The target is a DUF3303 domain-containing protein: MSIFVTCSSAYSPEEARQKIAQADDRYHDILKHFWISEVGEPLPHERERAAEYGVTANSGFLVQWNKEGGAEYIPAIPRIIYEVFGRDNVLVFDLDYELIPPS

The starting nanobody, numbered sequentially along its chain: QLQLQESGPGLVKPSETLSLTCTVSGGSVTDENYLWSWIRQPPGKGLEWIGHILGGARAVYNPSLKNRVTISVDTSKNQFSLKLSSVTAADTAVYYCARYDLRRYESDSRGQGTLVTVSS

A model of the two together, with the target as the first chain:
């Protein structure tokens, strides 16, 4: 079964790619166990969902466990995303599309 | 080549349940690399996401519809289905099934769409 988080970002797609590259550089030992989707434009419902939490979504992506070890790092993925993007600039949603709050 | 085809009644009475099926060919509804989605477009309005099912049968719904919607899979027929209960005129829309590519973060296929009218 796929395990992933959905990220809605206030950054433009290009800025989000830069933040993803920073995360991958800083946390390579963890992120090598995951793949990160292409960055895309948010769908209308993703924009609406982000607005409920005070974020204007300008980009979106997924971080998915690659099922090749490192399952213990799955809970760290939201923390890494919030740290690198900034907790006011991104929202991380679980498989049920429920907000994983920054902590 | 992937093809998606919606089927179901085009007319539904208020308070009844809207029921649609998407038949998938050229792919598998259990493929974990994809989300299998229902979306709709009410007349004169933008697209509204209803929900999706992850290839392993985990359904996720738009919160505004959550208590009225069910999405399910029939793996033996390679189909996924929508049920929307207690419909009103506001549920009149063109309904589409779609496939969302998790790795590309994009919808890569959409059915032709089917108009469902809610009317007495």
């Amino acid at each position: 079964m796929s395990i992933f988080v959905t990220c809605s970002s206030a950054y433009s797609p290009e800025e989000a790619r830069q933040k993803i590259a920073q995360a991958d550089d800083r946390y390579h030992d963890i992120l090598k166990h995951f793949w990160i989707s292409e960055v895309g434009e948010p769908l209308p419902h993703e924009r609406e969902r982000a607005a409920e939490y005070g974020v204007t979504a300008n980009s979106g992506f997924l971080v998915q466990w690659n099922k090749e070890g490192g399952a213990e790092y799955i809970p760290a993925i939201p923390r890494i995303i919030y740290e690198v993007f900034g907790r006011d600039n991104v929202l991380v949603f679980d498989l049920d599309y429920e907000l994983i709050p920054p902590s | 080549q992937l093809q998606l085809q919606e089927s179901g009644p085009g007319l539904v009475k208020p308070s009844e349940t809207l029921s649609l099926t998407c038949t998938v060919s050229g792919g598998s509804v259990t493929d974990e690399n994809y989300l299998w989605s229902w979306i709709r477009q009410p007349p004169g309005k933008g697209l509204e996401w209803i929900g999706h099912i992850l290839g392993g049968a985990r359904a996720v719904y738009n919160p505004s519809l959550k208590n009225r919607v069910t999405i399910s899979v029939d793996t033996s027929k390679n189909q996924f289905s929508l049920k929307l209960s207690s419909v009103t005129a506001a549920d009149t829309a063109v309904y589409y099934c779609a496939r969302y590519d998790l790795r590309r973060y994009e919808s890569d296929s959409r059915g032709q769409g089917t108009l469902v009218t809610v009317s007495s």

All structures and binding outcomes here are predictions from computed models of the interface, not measurements.

## Design 1: Leu102→Met

Leu102, in the binder's CDR3, rests against the target's strand residues Phe4 and Leu62. With methionine there, the nanobody is predicted to bind more tightly, and the edit is kept. Met102 touches the same partners, so its flexible, unbranched chain may simply fit this hydrophobic patch better.

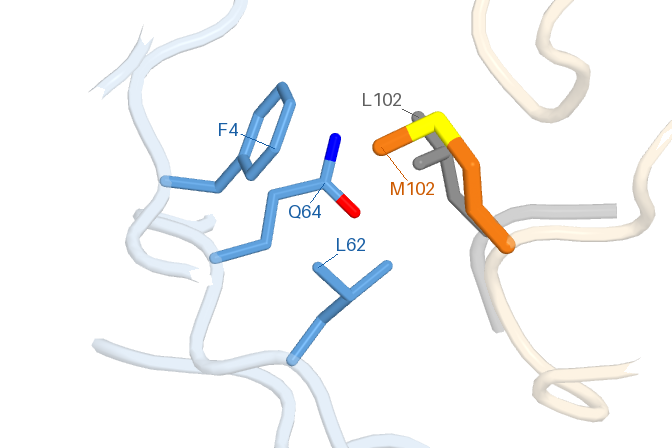
Leu102→Met, with the old side chain gray, the new one orange and target Phe4, Leu62 and Gln64 blue. Each close-up shows one of several predicted models, with close polar atoms joined by dashes; the text counts only contacts that most of the models share.

## Design 2: Leu54→Tyr

In CDR2, Leu54 lies against target Ser2 and Phe4. Tyrosine makes the modelled interaction much stronger, giving a new best design so far.

Tyr54 contacts target Met1 and Phe4 and hydrogen-bonds to Gln64. Nearby, binder Glu32 gains hydrogen bonds to the target's Ser2 backbone and Gln64, and binder Leu35 reaches Phe4. An aromatic ring with a polar tip probably suits a spot where a phenyl ring adjoins an amide.

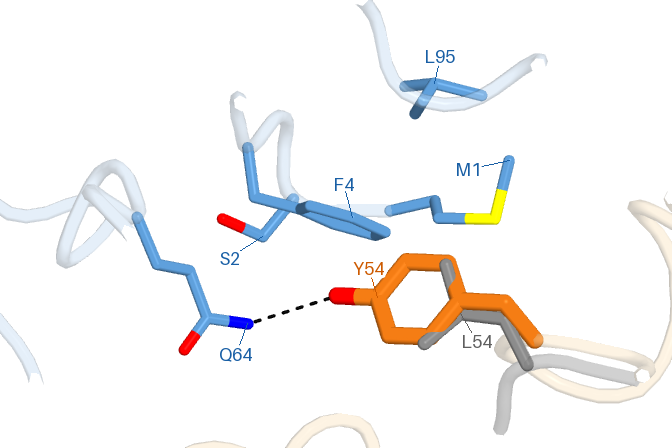
Leu54→Tyr beside target Met1, Ser2, Phe4 and Gln64.

## Design 3: Tyr105→Asn

Tyr105 of CDR3 covers target Gly40, Gly60, Phe61 and Leu62 and hydrogen-bonds to Glu46. The asparagine variant ranks lower, so tyrosine stays. Asn105 still touches Leu62 and bonds to the target backbone at Glu38 and Gly60, which apparently cannot make up for the ring's broad packing and the Glu46 bond.

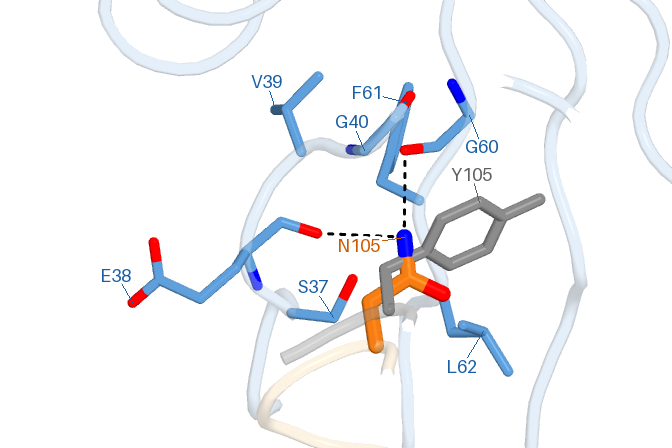
Tyr105→Asn among target Glu38, Gly40, Gly60, Phe61 and Leu62.

## Design 4: Arg104→Glu

Arg104, also in CDR3, forms a salt bridge with Glu38 in a target loop. Reversing its charge is predicted to be strongly deleterious, and the edit is dropped. The variant cannot be placed reliably on the target, but trading an ion pair for two neighbouring acids is a plausible cause.

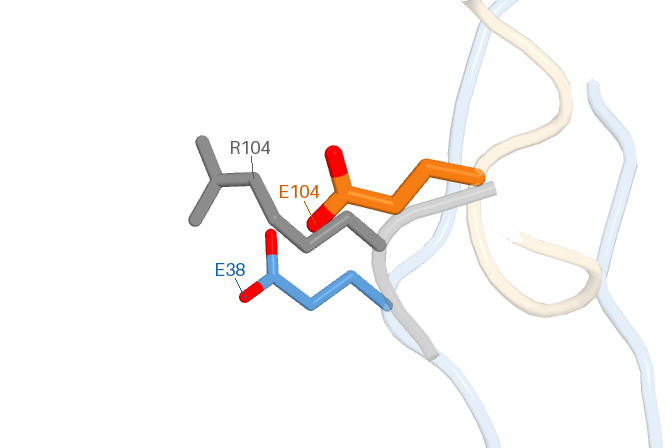
Arg104→Glu laid onto the earlier design's pose, next to target Glu38.

## Design 5: Tyr54→Val

Valine replaces the CDR2 tyrosine that touches target Met1, Phe4 and Gln64. Predicted binding is much weaker, and Tyr54 is retained. Val54 reaches only Phe4, while binder Glu32 loses its bond to Gln64 and binder Leu35 leaves Phe4. Valine seems too short to support this cluster.

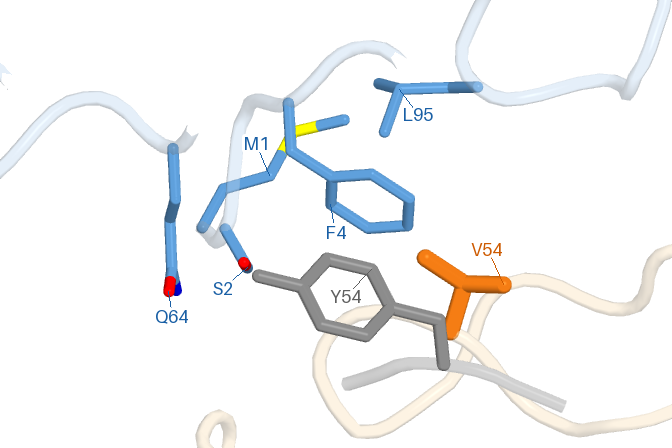
Tyr54→Val with target Met1, Phe4 and Gln64.

## Design 6: Arg58→His

Arg58 in CDR2 leans on target Leu95 and makes a salt bridge with Asp96. Histidine ranks about level with the best design so far and is not adopted. It keeps the Leu95 contact and hydrogen-bonds to Asp96, suggesting that a full positive charge is unnecessary.

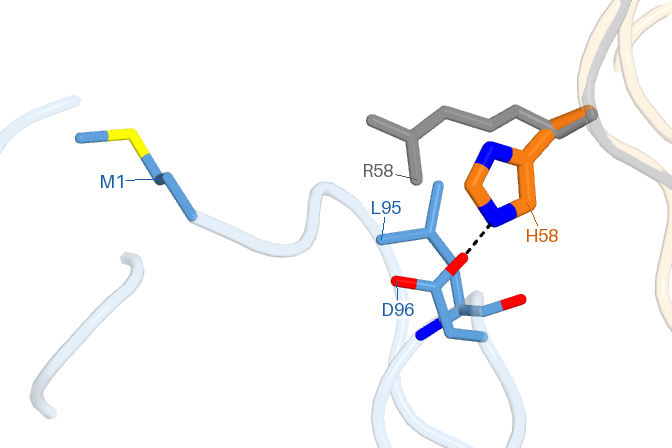
Arg58→His near target Leu95 and Asp96.

## Design 7: Arg58→Ile

The same arginine, beside target Leu95 and Asp96, now becomes a nonpolar isoleucine. The edit is predicted to be neutral, and arginine stays. Ile58 touches Leu95 with no bond to Asp96, so the salt bridge may be worth little, although a new contact between binder Val60 and target Tyr97 could compensate.

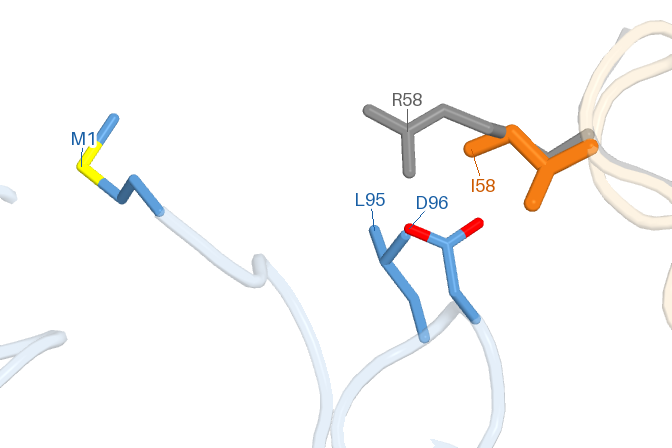
Arg58→Ile alongside target Leu95 and Asp96.

## Design 8: Arg104→Asn

This edit puts a neutral amide in place of the CDR3 arginine paired with target Glu38. The design ranks far lower and is discarded. It yields no dependable pose to inspect. Since asparagine carries no negative charge, repulsion alone cannot explain both results at 104, and arginine's own charge or reach probably matters.

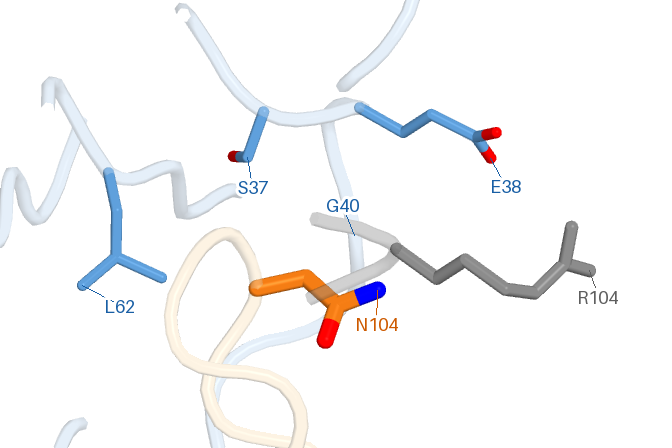
Arg104→Asn laid onto the earlier design's pose, with target Ser37, Glu38, Gly40 and Leu62.

## Design 9: Tyr54→Trp

Binder Tyr54, which contacts target Met1 and Phe4 and bonds to Gln64, is exchanged for tryptophan. The modelled interaction hardly changes, so tyrosine remains. Trp54 spreads over target Met1, Ser2, Ile3 and Phe4 without the Gln64 bond. Wider aromatic packing can apparently stand in for that bond.

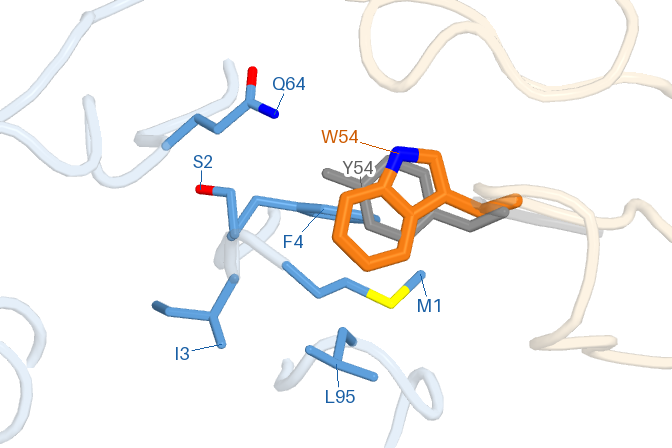
Tyr54→Trp with target Met1, Ser2, Ile3, Phe4 and Gln64.

## Design 10: Val60→Leu

Val60 of the binder's CDR2 sits against target Asp96. With leucine, the nanobody is predicted to bind much more weakly, and valine is kept.

Leu60 touches target Tyr97 as well as Asp96, but binder Leu35 loses target Phe4, and binder Arg103 loses a hydrogen bond to target Gln64. The larger side chain may nudge the binder out of position. The contacts alone do not explain so large a drop.

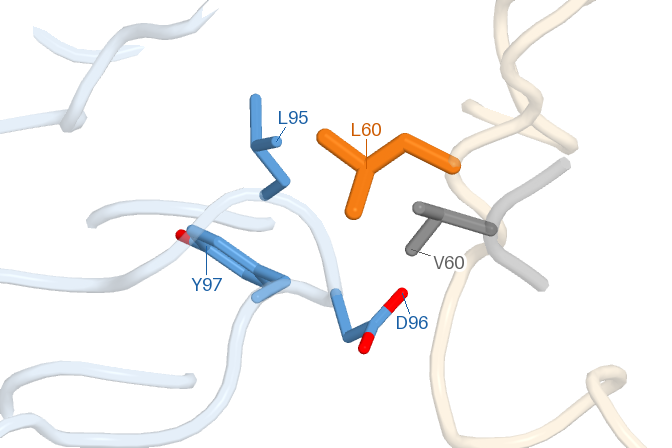
Val60→Leu beside target Leu95, Asp96 and Tyr97.

## Design 11: Arg103→Glu

In CDR3, Arg103 lies on target Trp35, hydrogen-bonds to Gln64 and pairs backbone to backbone with Glu38. Glutamate ranks far below the best design so far and is rejected. No trustworthy pose emerges. A shorter, acidic side chain would plausibly cover Trp35 less well and be repelled by Glu38.

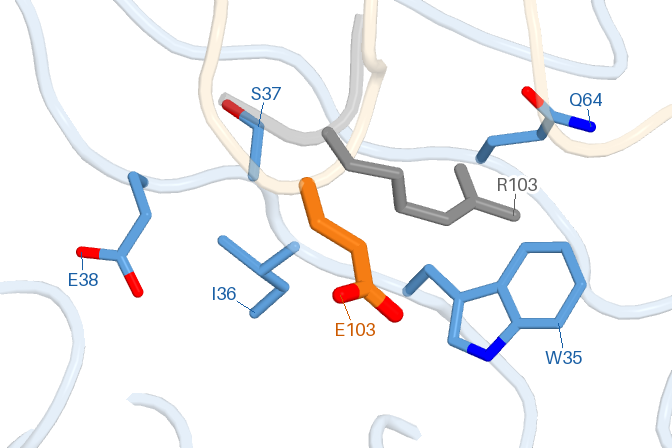
Arg103→Glu with target Trp35, Glu38 and Gln64.

## Design 12: Glu32→Thr

Glu32 in CDR1 touches target Met1 and Ser2, bonds to the Ser2 backbone and forms a salt bridge with Lys67. Its own backbone bonds to target Gln64. Threonine leaves predicted binding about the same and is not carried forward. Of those contacts, only the bond to Gln64 survives, so the glutamate side chain appears to add little.

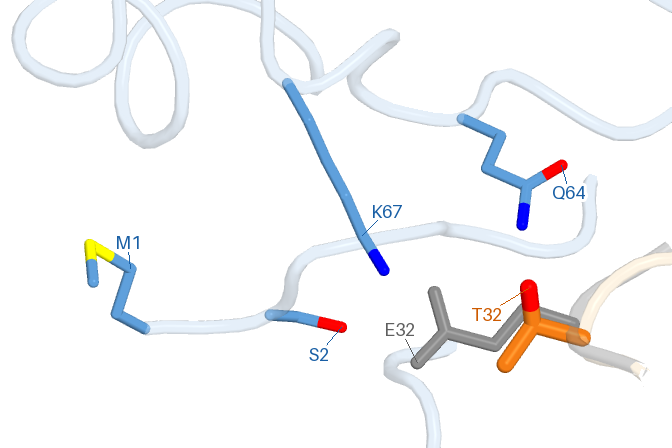
Glu32→Thr near target Met1, Ser2, Gln64 and Lys67.

## Design 13: Tyr54→Ile

Isoleucine takes the place of binder Tyr54 against target Met1, Phe4 and Gln64. The modelled interaction gets much weaker, and the edit is set aside. Like valine, Ile54 touches only Phe4, and binder Glu32 again loses its Gln64 bond. With leucine, valine and isoleucine all well behind tyrosine and tryptophan, this site seems to need a large aromatic surface.

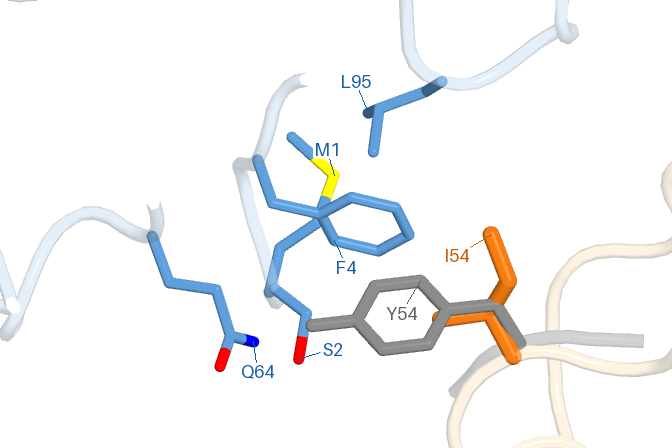
Tyr54→Ile next to target Met1, Phe4 and Gln64.

## Design 14: Ser107→Tyr

Ser107 in CDR3 has no consistent contact with the target. Tyrosine here is predicted to be beneficial, and this becomes the best design so far. Tyr107 reaches target Leu43, a loop residue that binder Tyr100 also touches. Covering more of that leucine probably outweighs the contacts lost by binder Glu32 and Leu35.

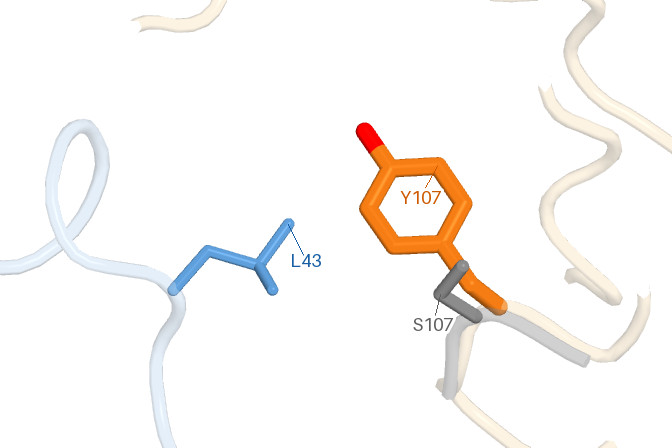
Ser107→Tyr beside target Leu43.

## Design 15: Met102→Tyr

Binder Met102, seated on target Phe4 and Leu62, is changed to tyrosine. This design ranks far lower, so methionine stays. Tyr102 keeps both partners and adds packing and a hydrogen bond with target Gln64, while binder Glu32 loses its own Gln64 bond and binder Tyr54 leaves target Ile3. The rigid ring may crowd a space that accommodates leucine and methionine.

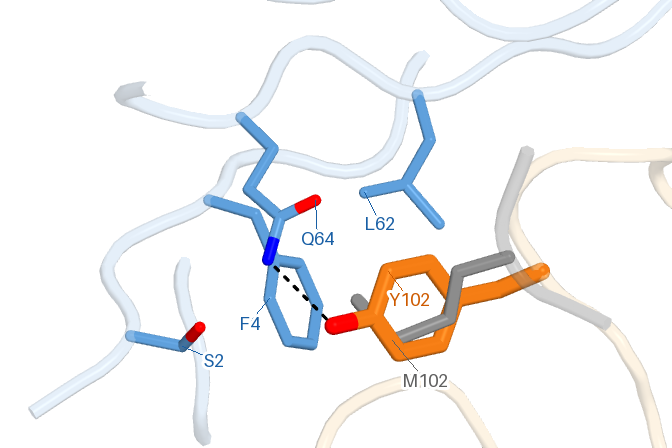
Met102→Tyr among target Phe4, Leu62 and Gln64.

## Design 16: Arg58→Asn

Asparagine replaces the CDR2 arginine that meets target Leu95 and Asp96. Predicted binding is essentially unchanged, and Arg58 is retained. Asn58 hydrogen-bonds to Asp96 and the Leu95 backbone. Together with histidine and isoleucine, it suggests that this target loop accepts quite varied partners at 58.

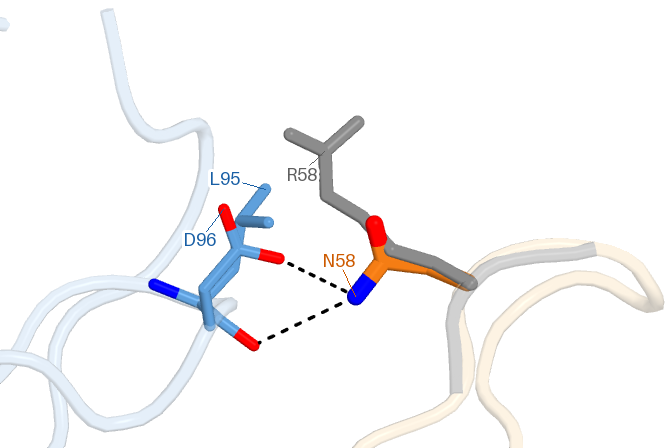
Arg58→Asn with target Leu95 and Asp96.

## What the predictions favor

The best design overall carries Leu54→Tyr, Leu102→Met and Ser107→Tyr, and ranks far higher than the start: QLQLQESGPGLVKPSETLSLTCTVSGGSVTDENYLWSWIRQPPGKGLEWIGHIYGGARAVYNPSLKNRVTISVDTSKNQFSLKLSSVTAADTAVYYCARYDMRRYEYDSRGQGTLVTVSS

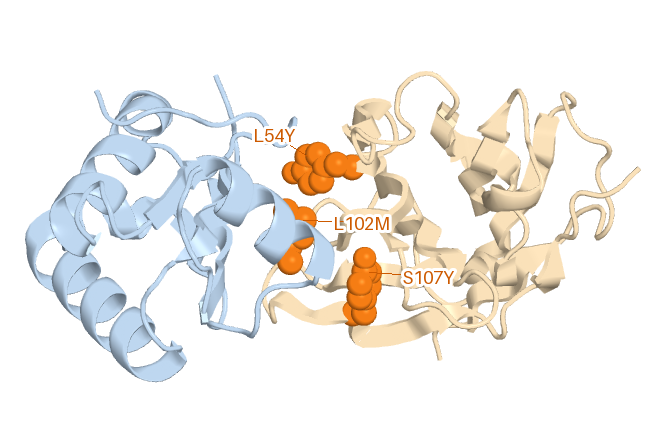
The final complex, with the target pale blue, the binder pale orange and the changed side chains Tyr54, Met102 and Tyr107 as orange spheres.

The predictions favor a binder that covers the target's Phe4 and Leu62 with side chains of the appropriate shape. That means a large aromatic at binder position 54, either tyrosine or tryptophan, and a flexible hydrophobic residue at 102, where methionine leads. They also favor tyrosine at 105 for broad packing and a bond to target Glu46, and tyrosine at 107 to reach target Leu43. Arginine is preferred at 103 and 104, facing target Trp35 and Glu38.

Binder positions 32 and 58 tolerate the replacements tried, even though both give up salt bridges. The edits to avoid, by these predictions, are aliphatic residues at 54, tyrosine at 102, leucine at 60, asparagine at 105, an acid at 103 and loss of the arginine at 104.